Q: What surface of the target does this antibody Fv cover?

A: The target is a ribbon-helix-helix protein with a CopG domain. The Fv lies across its strands, an adjoining loop and part of a helix, a surface rich in charged side chains. All structures and binding changes here are computed predictions, not measurements.

Q: These are the starting sequences, numbered sequentially along each chain rather than by an antibody scheme.

Target: MKKQRNKYIELRIPSKYKNVFYEKRELIKQEIDRILNSQREFKEIESNEIYDERVFFTIDELYYQKLKELANKYNMKISKLIRSIFFKLI

Starting Fv: VH: EVQLVQSGAEVKKPGSSVKVSCKASGYTFTKHNISWVRQAPGQGLEWMGEIVIDLDIIYYAQKFQGRVTITADESTSTAYMELSSLRSEDTAVYYCARNDGGRDYFLYWGQGTLVTVSS VL: NFMLTQPHSVSESPGKTVTISCTRSSGKIRNSGVQWYQQRPGSAPTTVIYRNSKRPSGVPDRFSGSIDSSSNSASLTISGLKTEDEADYYCQSSDVDDNNVVFGGGTKLTVL

Predicted complex (target, then binder):
């Protein structure tokens, strides 16, 4: 029986990274935790590639609120934040 | 051999609802999203929304929020679009189209379903 | 939240080359990818270009697509124009940070 308390954050990435994105879900969460604790500036990481694959980052409500705070701190959308962290890890 | 086969044309009165079906074949239904696109007579293409079938997540274009319901039935490999509170300006051909995976481009289109709303 | 602007119509003679433009009002066209759809009267759209410049199987190589990041625009080029190319052509792109798919207004291509 599936629980229904998850939040889905939709973001776009280059399609070649779809499987790698899902493989790295836990690493992305670990990196978010490091950034929350580090007090360092974080800036958007972009690529020149086409971001044409829709992927979903699944988190619980409590973690979602942490992400909202972090996104507001860096004045960027949650989708840009998660995509930037993913690009850092690849 | 990918096919999207839609239900037949409908004539509706203002204020009623219409539900258009889109039966998919030739691929694993849950591996691709389905989008709905409409085209009023003499007008361009207009995206209405999409369903991420394996997660049961639905996105609606803001213009249609509150009037459109997009669903899917995995057991029949069929997607549905229901538009309520119909007006004459909803007269259009309604297309389903398959997103390639979760990607933002459509390589496969249904044949279209004409919905005519007249008093 | 952006628009894709196309010319309303273009015309050219058989055997010649035509280019249809598609200009994006905001957000980088380079990251969004551009598709082109051909629609003949009474028919569903068919894809002639996806991901800026790729052709689906069965689309002749006289159809080509490109983008220009400096003008934030895309182009569909049809060389060796044939009378069967007479159709409406739509560009399409997406917002990479919102749930929004946008079509251009369409261009009627007339082959004289």
């Amino acid at each position: 029986m599936k629980k229904q308390r998850n939040k889905y954050i939709e973001l776009r990435i280059p399609s070649k990274y779809k499987n790698v994105f899902y493989e790295k879900r836990e690493l992305i969460k670990q990196e978010i935790d490091r950034i929350l604790n580090s007090q360092r500036e974080f800036k958007e990481i972009e690529s020149n590639e086409i971001y044409d694959e829709r992927v979903f980052f699944t988190i619980d409500e409590l973690y979602y609120q942490k992400l909202k705070e972090l996104a507001n701190k860096y004045n960027m959308k949650i989708s840009k934040l998660i995509r930037s962290i993913f690009f850092k890890l690849i | 051999e990918v096919q999207l086969v839609q239900s037949g044309a409908e004539v509706k009165k203002p204020g009623s609802s219409v539900k258009v079906s889109c039966k998919a074949s030739g691929y694993t239904f849950t591996k691709h999203n389905i989008s709905w696109v409409r085209q009023a007579p003499g007008q361009g293409l207009e995206w209405m929304g999409e369903i991420v079938i394996d997660l049961d997540i639905i996105y609606y274009a803001q213009k249609f929020q509150g009037r459109v319901t997009i669903t899917a039935d995995e057991s029949t490999s069929t997607a549905y679009m229901e538009l309520s509170s119909l007006r004459s300006e909803d007269t259009a051909v309604y297309y389903c189209a398959r997103n390639d995976g979760g990607r933002d481009y459509f390589l496969y289109w249904g044949q279209g379903t004409l919905v005519t709303v007249s008093s | 939240n952006f628009m894709l602007t196309q010319p309303h119509s273009v015309s050219e003679s058989p055997g010649k080359t035509v280019t249809i433009s598609c200009t994006r009002s905001s957000g980088k066209i380079r990251n969004s990818g551009v598709q082109w759809y051909q629609q003949r009267p009474g028919s569903a759209p068919t894809t002639v270009i996806y991901r800026n410049s790729k052709r689906p199987s069965g689309v002749p190589d006289r159809f080509s697509g490109s983008i220009d990041s400096s003008s934030n625009s895309a182009s569909l080029t049809i060389s060796g124009l044939k009378t069967e190319d007479e159709a409406d052509y739509y560009c399409q792109s997406s917002d990479v940070d919102d749930n929004n798919v946008v079509f251009g207004g369409g261009t009627k291509l007339t082959v004289l």

Does heavy-chain N33I + light-chain N99P make a better binder than the start?

A: Yes, it is predicted to bind better, and both replacements stay. Heavy-chain N33 has no steady contact, whereas isoleucine rests against target R54, whose long side chain offers nonpolar surface. Light-chain 99 still grazes target E10 but leaves R12. Elsewhere, heavy-chain Y105 gains a hydrogen bond to target D52. Neither replacement can be credited alone.

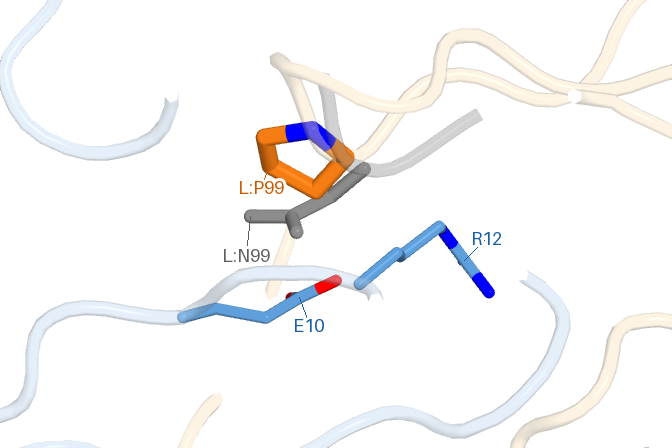
Light-chain N99P beside target E10 and R12, with the old side chain gray, the new one orange and target residues blue. The close-ups each come from a single predicted structure, whose polar contacts are dashed; the text follows the consensus of the predictions, so the two can differ.

Q: Should heavy-chain R103Y + light-chain N31K go into affinity maturation?

A: No, it is expected to undermine binding. The uncharged tyrosine gives up a salt bridge to target E53. The lysine gains one to target E46 but loses asparagine's hydrogen bond to the E49 backbone. Heavy-chain G102 and Y105 also lose hydrogen bonds, suggesting a less settled CDR-H3.

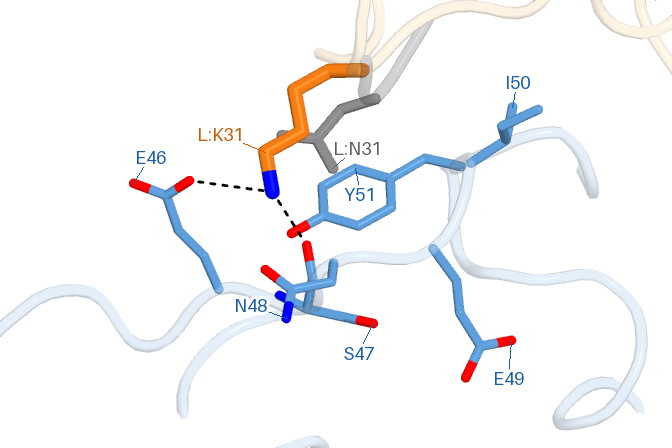
Light-chain N31K beside target E46 through Y51.

Q: Is light-chain R30L + N52V beneficial for engaging the target?

A: No, it is modelled as inconsequential, so the best design so far stands. Leucine lies against target N48 as arginine does, and either residue at light-chain 52 only brushes target I50.

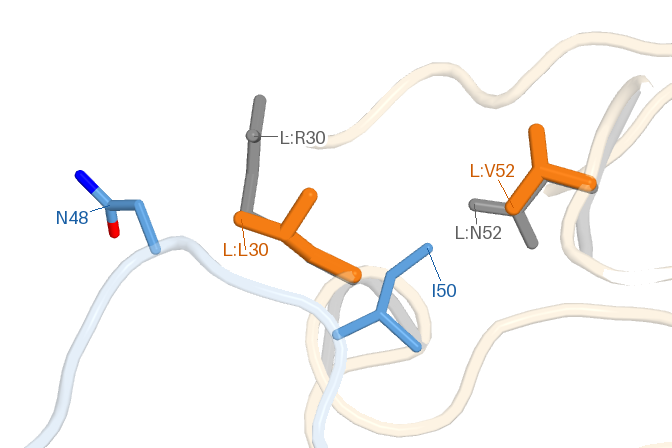
Light-chain R30L + N52V beside target N48 and I50.

Q: What is the predicted effect of heavy-chain V52Y + light-chain P99K?

A: Neutral, so neither is kept. The tyrosine preserves contact with target F56 and adds a hydrogen bond to R54, while the lysine meets target E10. Heavy-chain I33 loses touch with target R54, which may offset the gains.

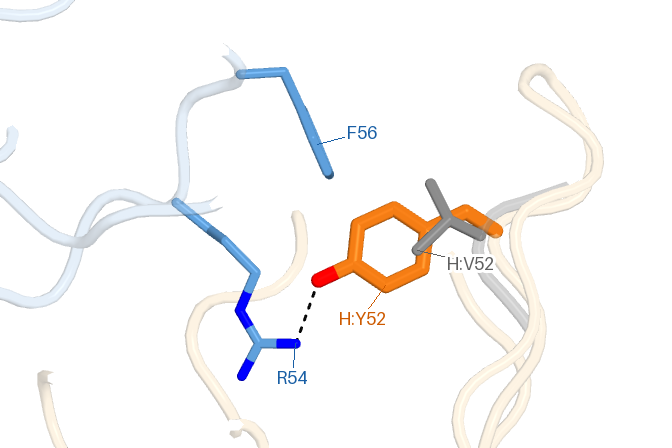
Heavy-chain V52Y beside target R54 and F56.

Q: Would you expect light-chain S94Y + V101T to loosen the hold?

A: No, it is predicted to tighten it, and this candidate becomes the best design so far. In CDR-L3, serine makes no lasting contact, but the larger tyrosine reaches target R12 and D52 and hydrogen-bonds to the Y51 backbone. Light-chain 101 stays off the target, making the tyrosine the likelier cause.

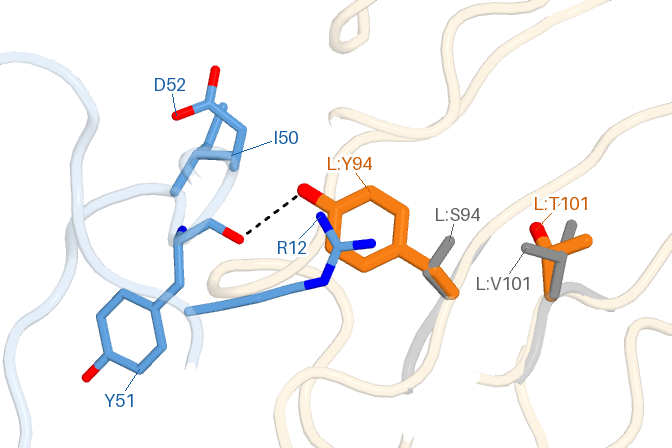
Light-chain S94Y + V101T with target R12, I50, Y51 and D52.

Q: Does light-chain N52S + D98E beat the best design so far?

A: No, they are computed to be on par, and neither replacement stays. Serine skims target I50 just as asparagine does. The longer glutamate preserves the salt bridge to target K77 and adds some packing.

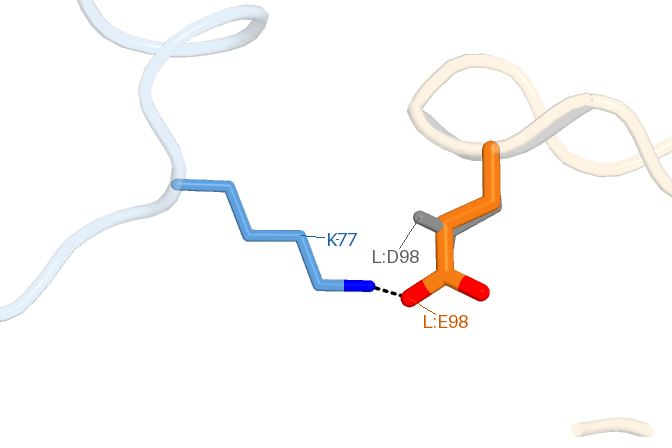
Light-chain D98E beside target K77.

Q: Does heavy-chain D54G + D56F belong in affinity maturation?

A: It is optional, with predicted binding unaffected, and is left out. Neither CDR-H2 position holds the target before or after. Some neighboring packing on target Y8, R54 and F56 disappears without evident cost.

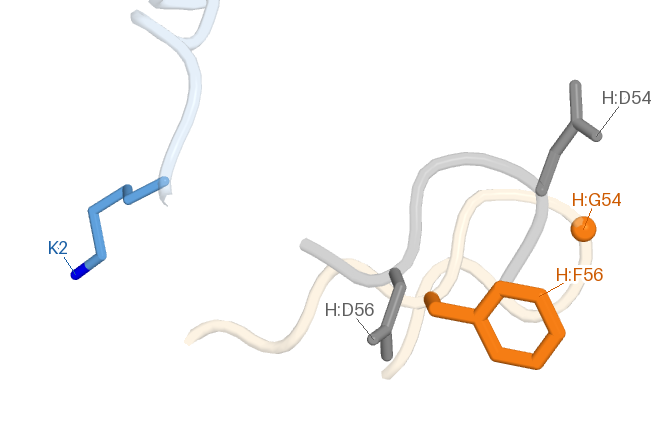
Heavy-chain D54G + D56F with target K2.

Q: Can heavy-chain R103Q + D104K be regarded as beneficial?

A: No, it is predicted to be detrimental and is dropped. Glutamine trades the salt bridge with target E53 for a hydrogen bond to the D52 backbone. Lysine removes the bridges to target R12 and R54 and puts a positive charge beside R12. Lost charge pairing is a plausible explanation.

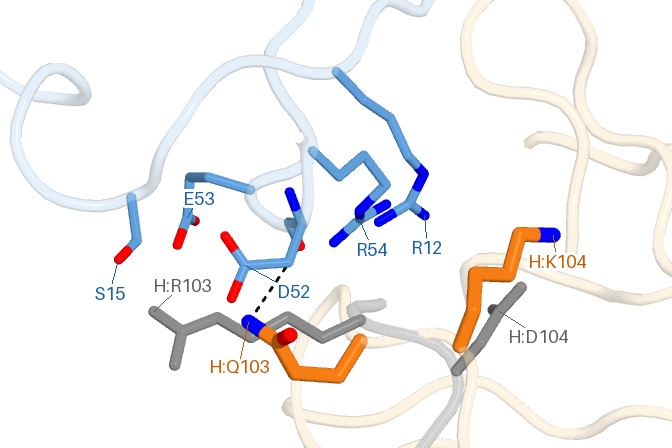
Heavy-chain R103Q + D104K beside target R12, D52, E53 and R54.

Q: How would you sum up heavy-chain D54R + D56G?

A: Neutral in the predictions, and not adopted. Again neither position makes a steady contact, which may be why such different side chains are tolerated.

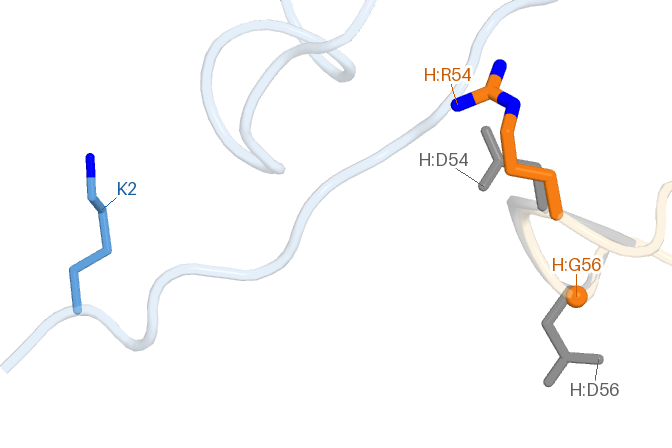
Heavy-chain D54R + D56G with target K2.

Q: Would light-chain D98A + P99S weaken the grip?

A: No, the modelled grip is unchanged, as is the best design so far. Alanine forfeits the salt bridge to target K77, while serine turns a glancing contact with target E10 into a hydrogen bond. Either these balance or neither matters much.

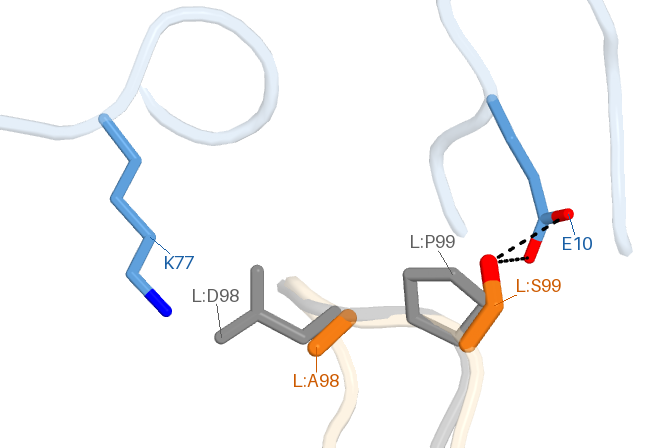
Light-chain D98A + P99S beside target E10 and K77.

Q: Is the candidate with heavy-chain N99Q + G102Y + light-chain Y94P + P99N a better binder?

A: No, it is predicted to be poorer and is set aside. Heavy-chain Q99 gains a hydrogen bond to target R54, and heavy-chain Y102 adds packing on target R54 and F56. Light-chain 99 remains marginal. Proline at light-chain 94, however, gives up tyrosine's packing and its bond to the target Y51 backbone, which may outweigh those gains.

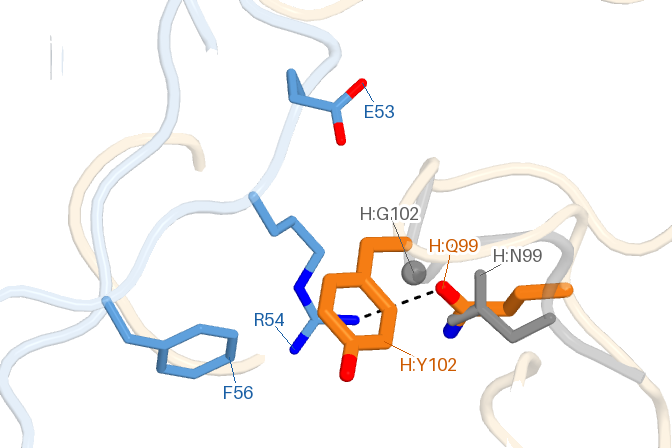
Heavy-chain N99Q + G102Y beside target E53, R54 and F56.

Q: Should heavy-chain L55K + light-chain R30I go forward?

A: It is optional, since computed binding holds level, and it is not taken up. Lysine covers target Y8 and F56 as leucine does, presumably with its hydrocarbon stem. Isoleucine still touches target N48 but loses the hydrogen bond, and light-chain 28 and 30 lose their salt bridges to target E46. The contacts do not explain why this costs nothing.

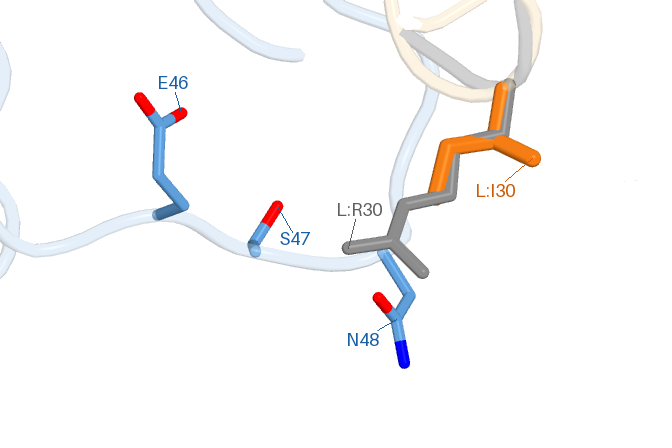
Light-chain R30I beside target E46, S47 and N48.

Q: Does light-chain R51W + D95W help engagement?

A: No, it is predicted to be strongly detrimental and is rejected. Light-chain W51 touches target D52 but cannot replace arginine's salt bridge, and its position no longer contacts target I50. Heavy-chain Y105 also loses its hydrogen bond to that aspartate. Light-chain W95 gains only a backbone hydrogen bond to target R12. Depriving target D52 of polar partners may be the cause, though either bulky ring could contribute.

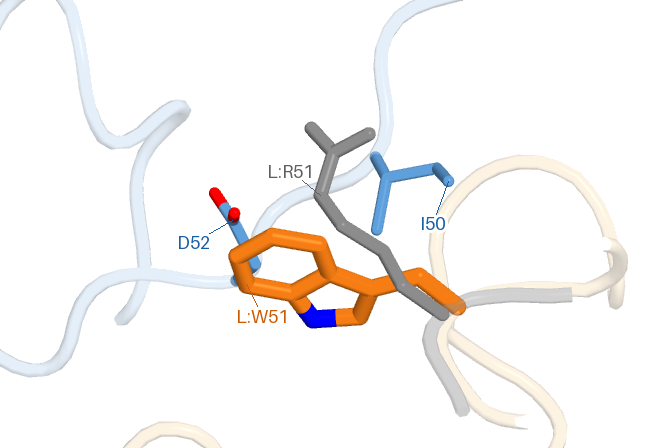
Light-chain R51W beside target I50 and D52.

Q: What is expected from light-chain N52S + P99N?

A: Neutral, so neither is retained. These positions only graze target I50 and E10, respectively, before and after. Light-chain R30 loses its bridge to target E46, again without apparent penalty.

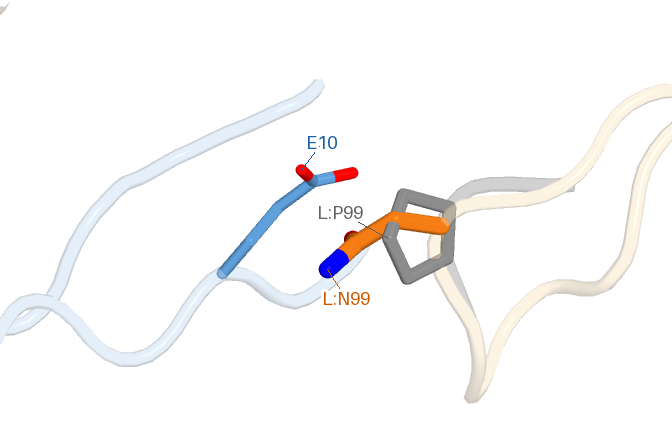
Light-chain P99N beside target E10.

Q: Would you expect light-chain N31H + Y94S to loosen the hold?

A: Yes, the predicted hold loosens, so both are discarded. Histidine adds contacts with target E46 and Y51 but, like lysine earlier, misses the E49 backbone. Serine abandons tyrosine's contacts with target R12, Y51 and D52. Either loss could be responsible.

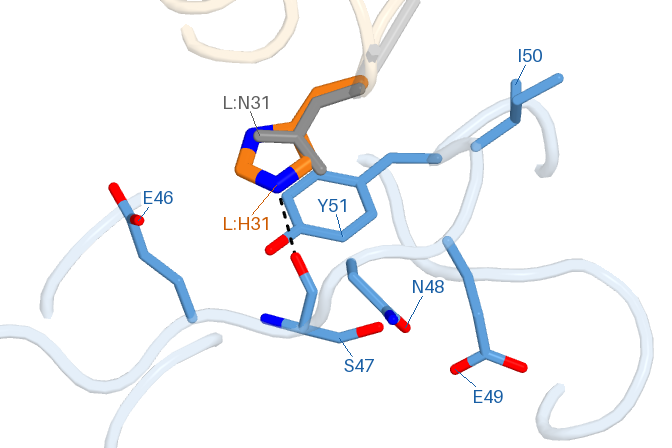
Light-chain N31H beside target E46 through Y51.

Q: Does heavy-chain L55G + I57V outdo the best design so far?

A: No, they are modelled as on par, and the candidate is passed over. Both shortened residues lose contact with target Y8 and F56, suggesting that this part of the CDR-H2 packing contributes little.

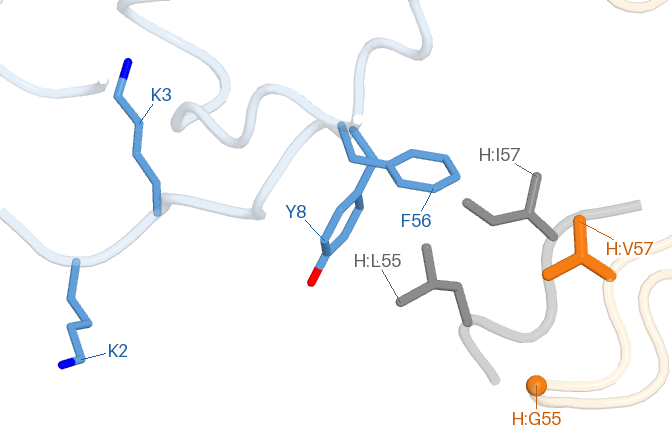
Heavy-chain L55G + I57V with target K2, K3, Y8 and F56.

Q: Should heavy-chain G102Y + light-chain V34A + K54E + D98E enter affinity maturation?

A: Yes, it is predicted to boost binding, and all are kept. Tyrosine retains glycine's backbone hydrogen bond with target R54 and adds a ring against F56. Light-chain 34 and 54 make no steady contact, and light-chain E98 preserves the bridge to target K77. The aromatic packing may help, but it is not isolated, and the same tyrosine appears in a poorer candidate lacking light-chain Y94.

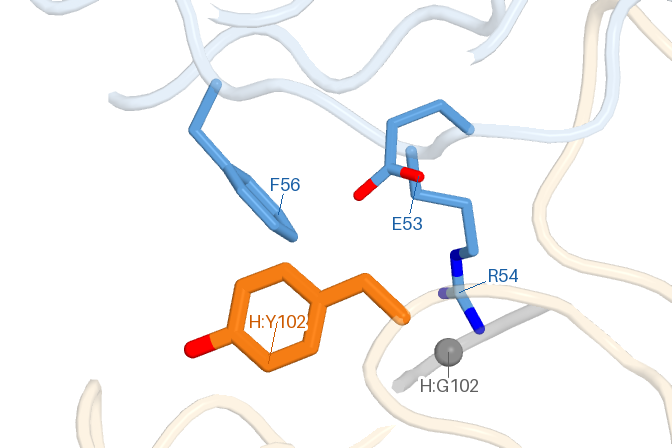
Heavy-chain G102Y beside target E53, R54 and F56.

Q: Which design is best overall?

A: The one carrying heavy-chain N33I + G102Y and light-chain V34A + K54E + S94Y + D98E + N99P + V101T. It is predicted to bind far better than the start, with a confidently modelled interface.

Final Fv: VH: EVQLVQSGAEVKKPGSSVKVSCKASGYTFTKHIISWVRQAPGQGLEWMGEIVIDLDIIYYAQKFQGRVTITADESTSTAYMELSSLRSEDTAVYYCARNDGYRDYFLYWGQGTLVTVSS VL: NFMLTQPHSVSESPGKTVTISCTRSSGKIRNSGAQWYQQRPGSAPTTVIYRNSERPSGVPDRFSGSIDSSSNSASLTISGLKTEDEADYYCQSYDVDEPNTVFGGGTKLTVL

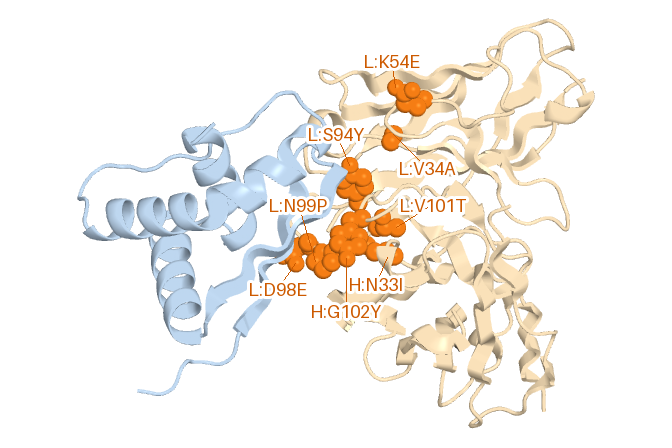
The final complex, with the target pale blue, the binder pale orange and side chains that differ from the start as orange spheres.

Q: What does this target want from a binder?

A: The predictions favor matched charges along its strands: acidic heavy-chain D104 against target R12 and R54, basic heavy-chain R103 against target E53, and basic light-chain R51 against target D52, supported by heavy-chain Y105. They also favor tyrosine at light-chain 94, probably tyrosine at heavy-chain 102, and a compact amide at light-chain 31 to bond with the target loop's backbone. Heavy-chain E50 and light-chain D97 pair with target R54 and R83, respectively, but are never varied.

Heavy-chain 54 through 57 and light-chain 30, 52, 98 and 99 appear tolerant. Because replacements come in groups, each assignment is an inference, but the predictions argue against removing or reversing the central charges, placing tryptophans together at light-chain 51 and 95, enlarging light-chain N31 or shrinking light-chain Y94.